The starting design is a 122-residue nanobody that sits against the CRISPR-associated protein Cas5 from a Verrucomicrobiota bacterium, making contact through its CDR1 and CDR3 loops. All structures and binding outcomes here are calculated, and none has been measured.

Target: MTMTSYPLQLEISGPIALWARPDTMPNPVSYVAPTFSAVKGIFEAILRWKSVNVRPTRCEICAPVQFHRYAFNYGGPLRKGGQIKDRTSLQIFAQALINVCYRLHAEVDWNRGPNGEPAESPDGQCAPHAYLDAFQRRLERGRWFYTPCLGWKEFVPDYVGPFREGTAPCATENHVIPAFLEMVFDQRQNGRRGNETYLRGVRVNNGILEYKHGEQDHA

Starting design: QVQLQESGGGLVQPGGSLTLSCAASGYSFKYYAMGWFRQAPGKENEGVAAISNDGSETTYADSVKGRFTISRDNAKDTVYLRMNSLKPEDTAIYYCASDELPEARLGDYEYWGQGTQVTVSS

Numbering runs sequentially along each chain, with no antibody scheme. In CDR1, Y31 rests against target W49, A127 and A130, and Y32 hydrogen-bonds to target R137. In CDR3, D99 and E100 form salt bridges with target R138, and E110 with target R141 and R143. Binder L101 and P102 lie against target F145 and W49, respectively.

The first variant, S28A with L101D, is predicted to bind better. In CDR1, A28 grazes target A130 as serine did, and now Q125 too. In CDR3, D101 keeps the leucine's contact with target F145. An acid may suit this arginine-rich neighborhood, but no new salt bridge appears, and neither mutation is tested alone. Both enter the working design.

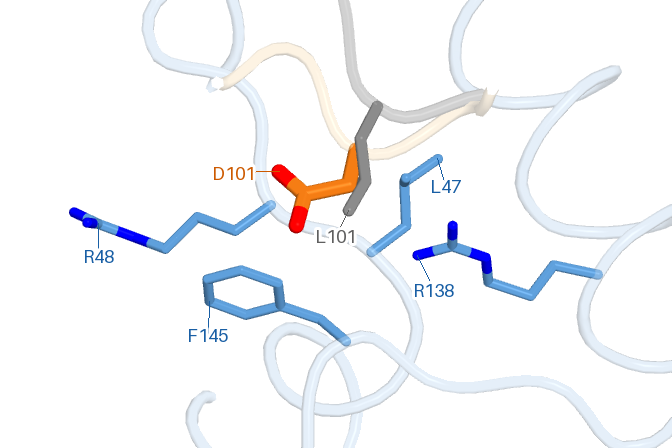
L101D beside target L47, R48, R138 and F145, with the old side chain gray, the new one orange and the target's residues blue. Dashes in these pictures mark polar contacts in a single prediction; the text follows the consensus of the predictions, so the two can differ.

Y31L is predicted to bind much worse. The tyrosine lies against target W49, C126, A127 and A130 and hydrogen-bonds to the backbone of A127. With leucine, the nanobody cannot be placed reliably, which suggests that the broad ring, its hydroxyl or both help anchor CDR1. Y31 stays.

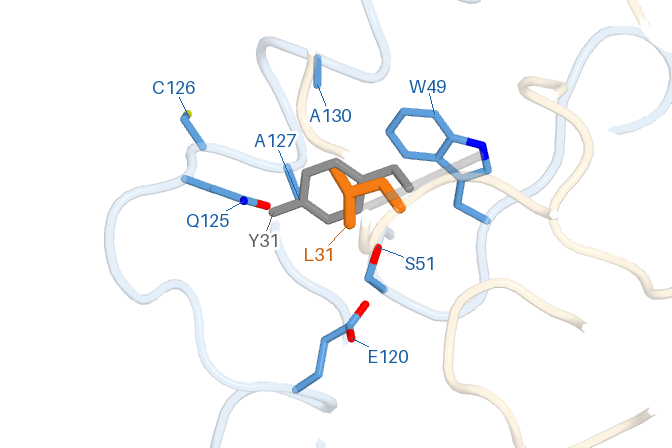
Y31L with target W49, S51, Q125, C126, A127 and A130.

With E110A, in CDR3, predicted binding improves. Alanine gives up the glutamate's salt bridge to target R141 but still touches R143. Binder D108 gains a salt bridge to R143, while Y32 loses its hydrogen bond to target R137. The smaller side chain may leave R143 freer to pair with D108. The mutation is kept.

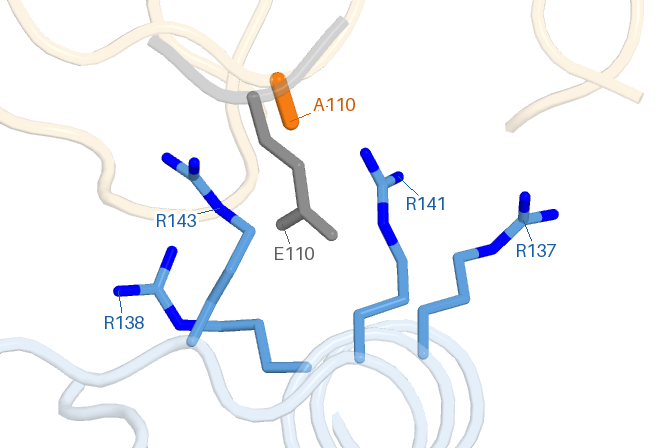
E110A among target R137, R138, R141 and R143.

K30R is also predicted to bind better. The CDR1 lysine only brushes target Q125, whereas arginine reaches S121 and forms a salt bridge with D123 in the same target loop. Since the charge is unchanged, the gain probably comes from arginine's reach and its wider hydrogen-bonding group. R30 joins the working design.

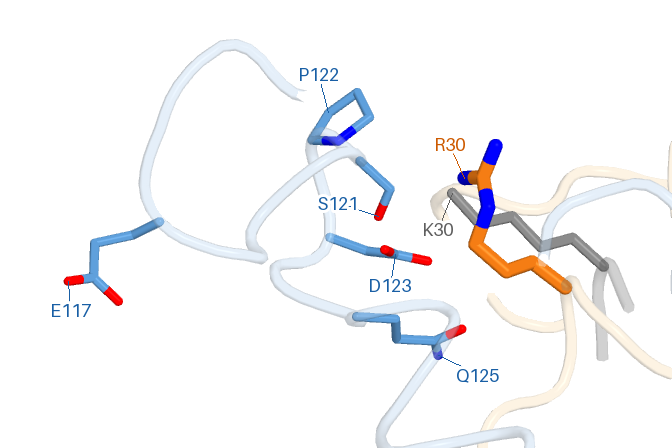
K30R near target S121, P122, D123 and Q125.

The CDR3 pair D108L and Y109F is predicted to bind worse. D108 holds target R143 through a backbone hydrogen bond and a salt bridge, and leucine keeps neither. Binder A110 also loses touch with R143. Position 109 makes only glancing contact with either ring, so the missing acid is the likelier cause, though it is not isolated. Both mutations are dropped.

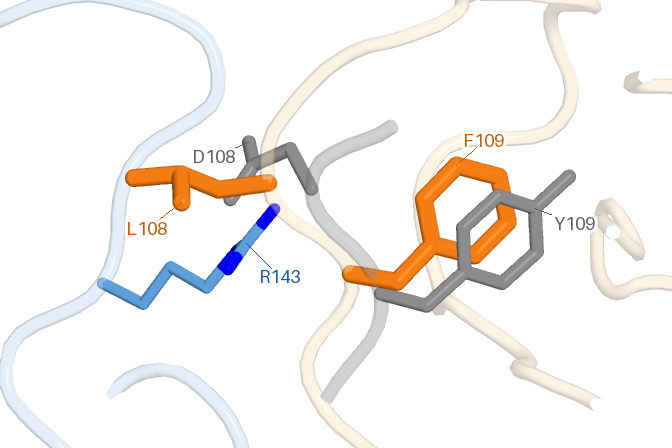
D108L and Y109F beside target R143.

Together, G26A and N53D improve predicted binding. In CDR1, A26 loses the glycine's faint contact with target R137, while in CDR2, D53 comes just within reach of target K50, a favorable charge match. The larger change is at binder Y27, which settles against target Q125 and A130 and hydrogen-bonds to the backbone of C126. Binder Y31 gives up its A127 hydrogen bond and A130 contact, and Y32 leaves target A134. CDR1 appears to have reseated, though which mutation is responsible is unclear. Both are carried forward.

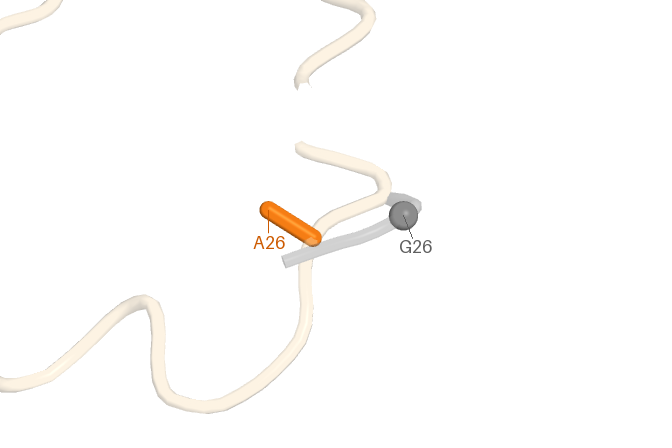
G26A, with the old binder laid onto the new pose and no target residue near enough to draw.

Y32L with D101P is predicted to bind much worse. Y32, which in the working design leans on target W49 and again hydrogen-bonds to R137, becomes a leucine with no lasting contact. P101 adds target L47 and R138 to its F145 contact, but binder D99 and R105 leave F145, and E103 loses its hydrogen bond to target Y146. The lost ring, a proline-distorted CDR3 or both could be responsible. Neither mutation is kept.

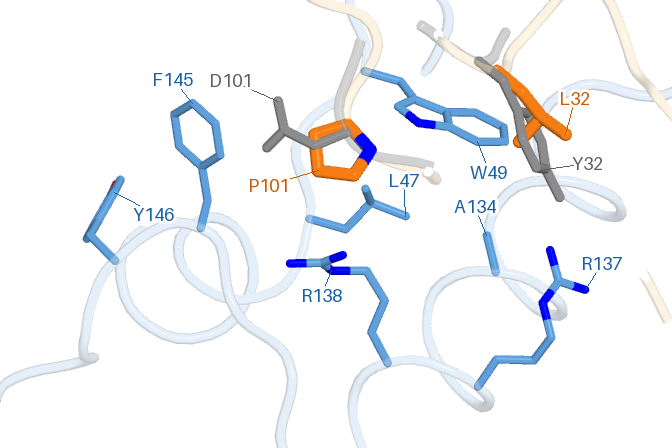
Y32L and D101P with target L47, W49, R137, R138, F145 and Y146.

For D101E with A110D, the prediction is again much worse binding. E101 gains a salt bridge to target R138, and D110 pairs with target R138, R141 and R143. However, binder D99 comes off target F145, and both E103 and R105 lose hydrogen bonds to target Y146. The new charge pairs may pull CDR3 out of a better arrangement. The working design keeps D101 and A110.

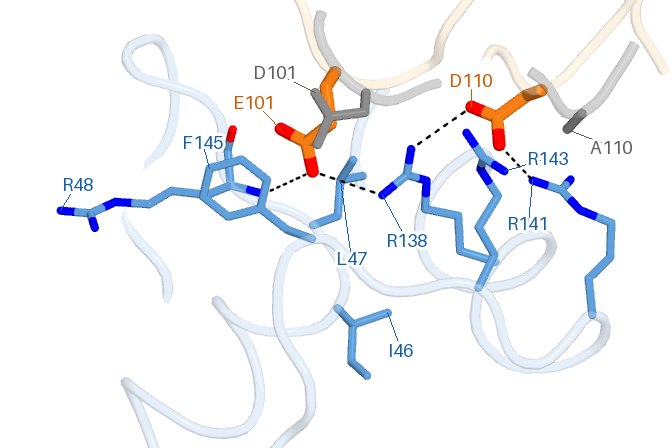
D101E and A110D with target L47, R138, R141, R143 and F145.

Y27I is predicted to bind worse. The tyrosine spans target Q125, H129 and A130 and hydrogen-bonds to the backbone of C126. Isoleucine, shorter and without a polar tip, merely skims Q125 and seems unable to fill that space. It is not adopted.

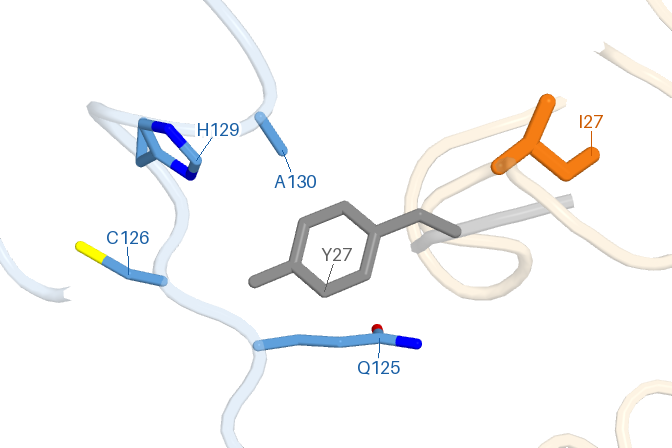
Y27I beside target Q125, C126, H129 and A130.

D54E leaves predicted binding about the same. The CDR2 aspartate forms a salt bridge with target K50, while glutamate finds no stable partner. That pairing apparently contributes little, and D54 remains.

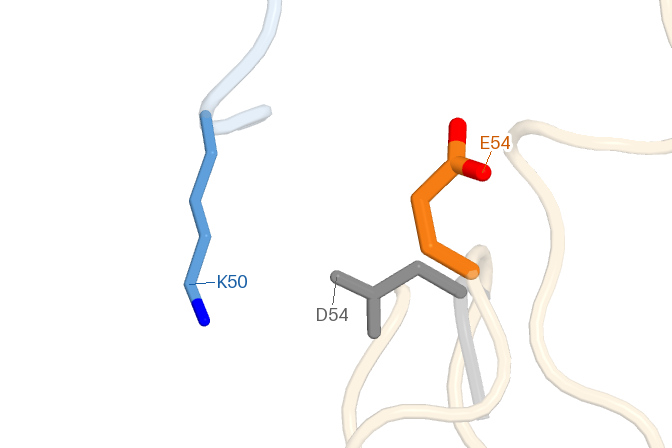
D54E near target K50.

Combining Y32N and D108S gives a variant predicted to bind much worse. It removes the ring that meets target W49 and R137, along with the acid that holds target R143 and touches F145. No dependable pose emerges, so the two losses cannot be weighed separately. Both mutations are discarded.

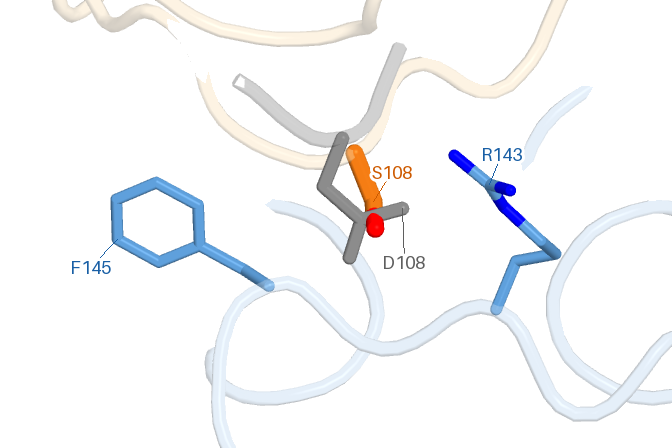
D108S beside target R143 and F145.

With Y27F, predicted binding is worse. Phenylalanine retains the ring, yet loses the hydrogen bond to target C126 and the contacts with Q125, H129 and A130, and only grazes R137. Binder Y31 also leaves target S51, D99 leaves F145, and E100 loses its salt bridge to R137. Read alongside Y27I, this suggests that the hydroxyl holds the ring in place. Y27 stays.

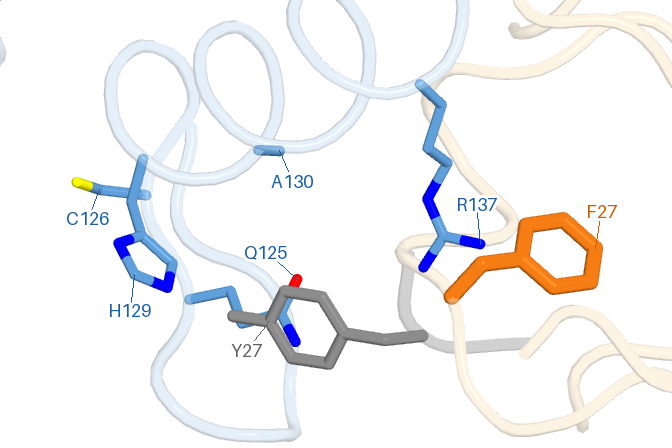
Y27F with target Q125, C126, H129, A130 and R137.

R30A with R105V is predicted to bind much worse. In the working design, R30 now touches target P122 and hydrogen-bonds to Q125, while R105 in CDR3 touches target F145 and hydrogen-bonds to Y146. The replacements keep the P122 and F145 contacts but neither hydrogen bond, and binder D108 leaves F145. Long polar side chains seem useful here, though each one's share is unknown. Both arginines are retained.

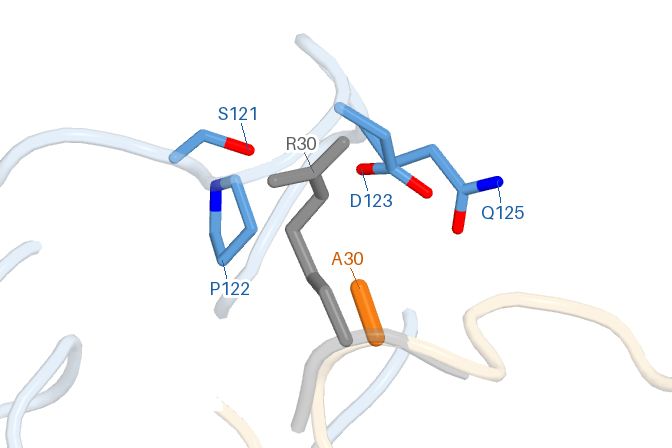
R30A near target S121, P122, D123 and Q125.

P102N, in CDR3, is predicted to bind much worse. Asparagine still meets target W49, as proline does, but binder D99 loses target F145, and E103 and R105 lose their hydrogen bonds to target Y146. Proline's rigidity probably sets the loop shape that presents these neighbors, so P102 stays.

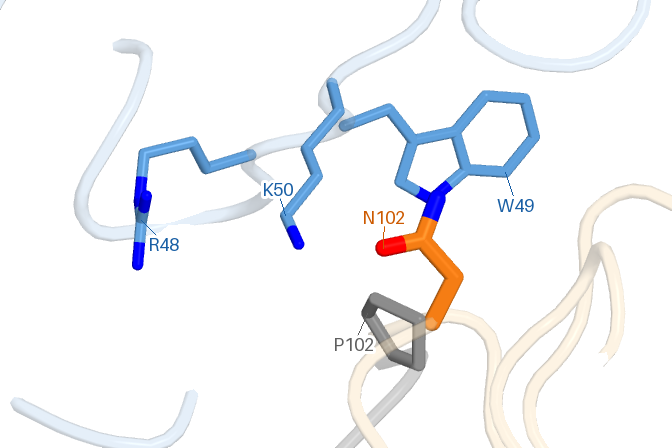
P102N beside target R48, W49 and K50.

Y32F makes no appreciable difference to predicted binding. Phenylalanine preserves the contact with target W49 and gives up the hydrogen bond to R137, so the hydroxyl looks dispensable here. The working design keeps Y32.

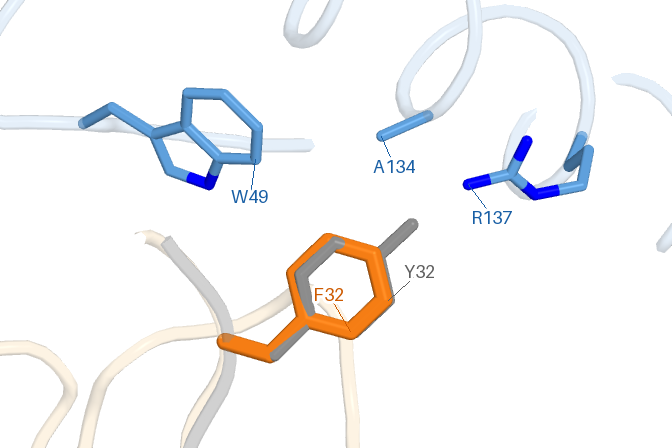
Y32F with target W49, A134 and R137.

When Y32F is paired with E100D, predicted binding is much worse. F32 behaves as before, and its neutral result alone points to E100D. Aspartate keeps the glutamate's backbone hydrogen bond to target W49, contact with A134 and salt bridges to R137 and R138. Yet binder D99 leaves target F145, and E103 and R105 release Y146. The shorter side chain may have to drag the loop along to reach the same partners. Neither mutation is kept.

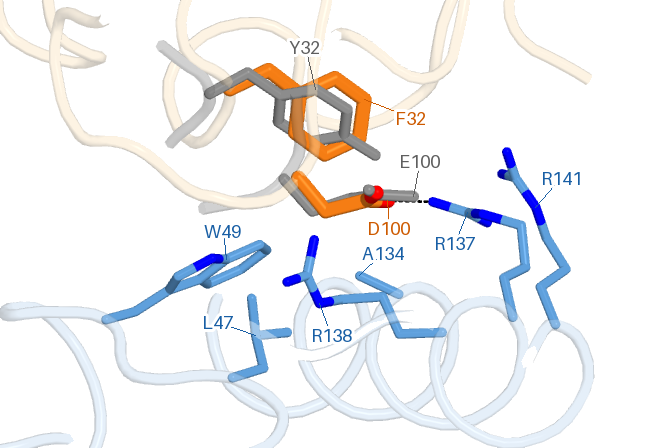
E100D and Y32F with target W49, A134, R137 and R138.

A28D is predicted to bind much worse. Aspartate presses on target A130, which alanine only brushes, and neighboring binder Y27 loses its contacts with target Q125 and A130 and its hydrogen bond to C126. The larger, charged side chain appears to displace the tyrosine, and binder R105 also ends up near the like charge of target R143. A28 stays.

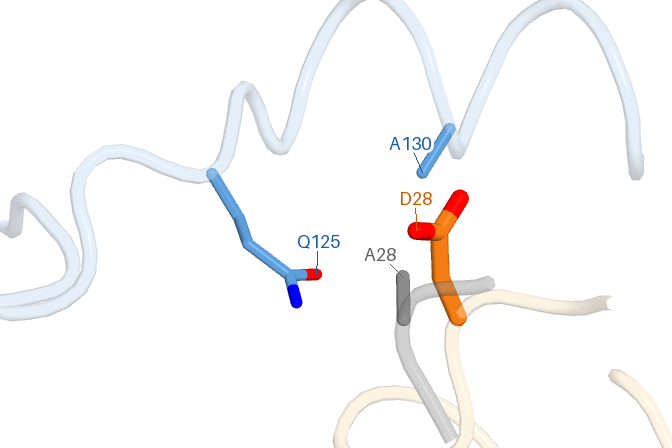
A28D beside target Q125 and A130.

The best design overall carries G26A, S28A, K30R, N53D, L101D and E110A. It is predicted to bind much better than the starting design, with a confidently modelled interface.

Final design: QVQLQESGGGLVQPGGSLTLSCAASAYAFRYYAMGWFRQAPGKENEGVAAISDDGSETTYADSVKGRFTISRDNAKDTVYLRMNSLKPEDTAIYYCASDEDPEARLGDYAYWGQGTQVTVSS

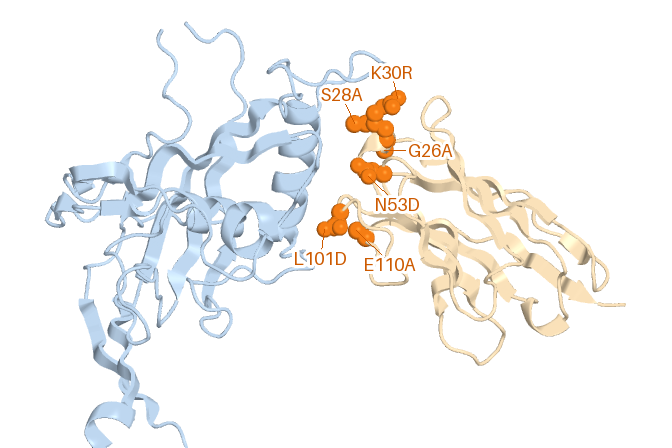
The whole final complex, with the target pale blue, the binder pale orange and the side chains that differ from the start as orange spheres.

Against this target, the predictions favor a CDR1 with tyrosine at 27 to bond to the backbone of target C126, a small residue at 28, arginine at 30 for the target loop from S121 to Q125, and tyrosine at 31 against target W49. At binder position 32, either tyrosine or phenylalanine serves, while the CDR2 salt bridge to target K50 seems optional.

In CDR3, they favor a full-length glutamate at 100 for target R137 and R138, proline at 102 against W49, and alanine at 110. Aspartates at 101 and 108 and arginine at 105 also look favorable, though they were only changed alongside other positions. The predictions argue against crowding Y27, replacing the CDR1 rings with aliphatic side chains, or adding acids simply because the target offers arginines. Above all, CDR3 changes that loosen its hold on target F145 and Y146 repeatedly go with worse predicted binding, even when new salt bridges form.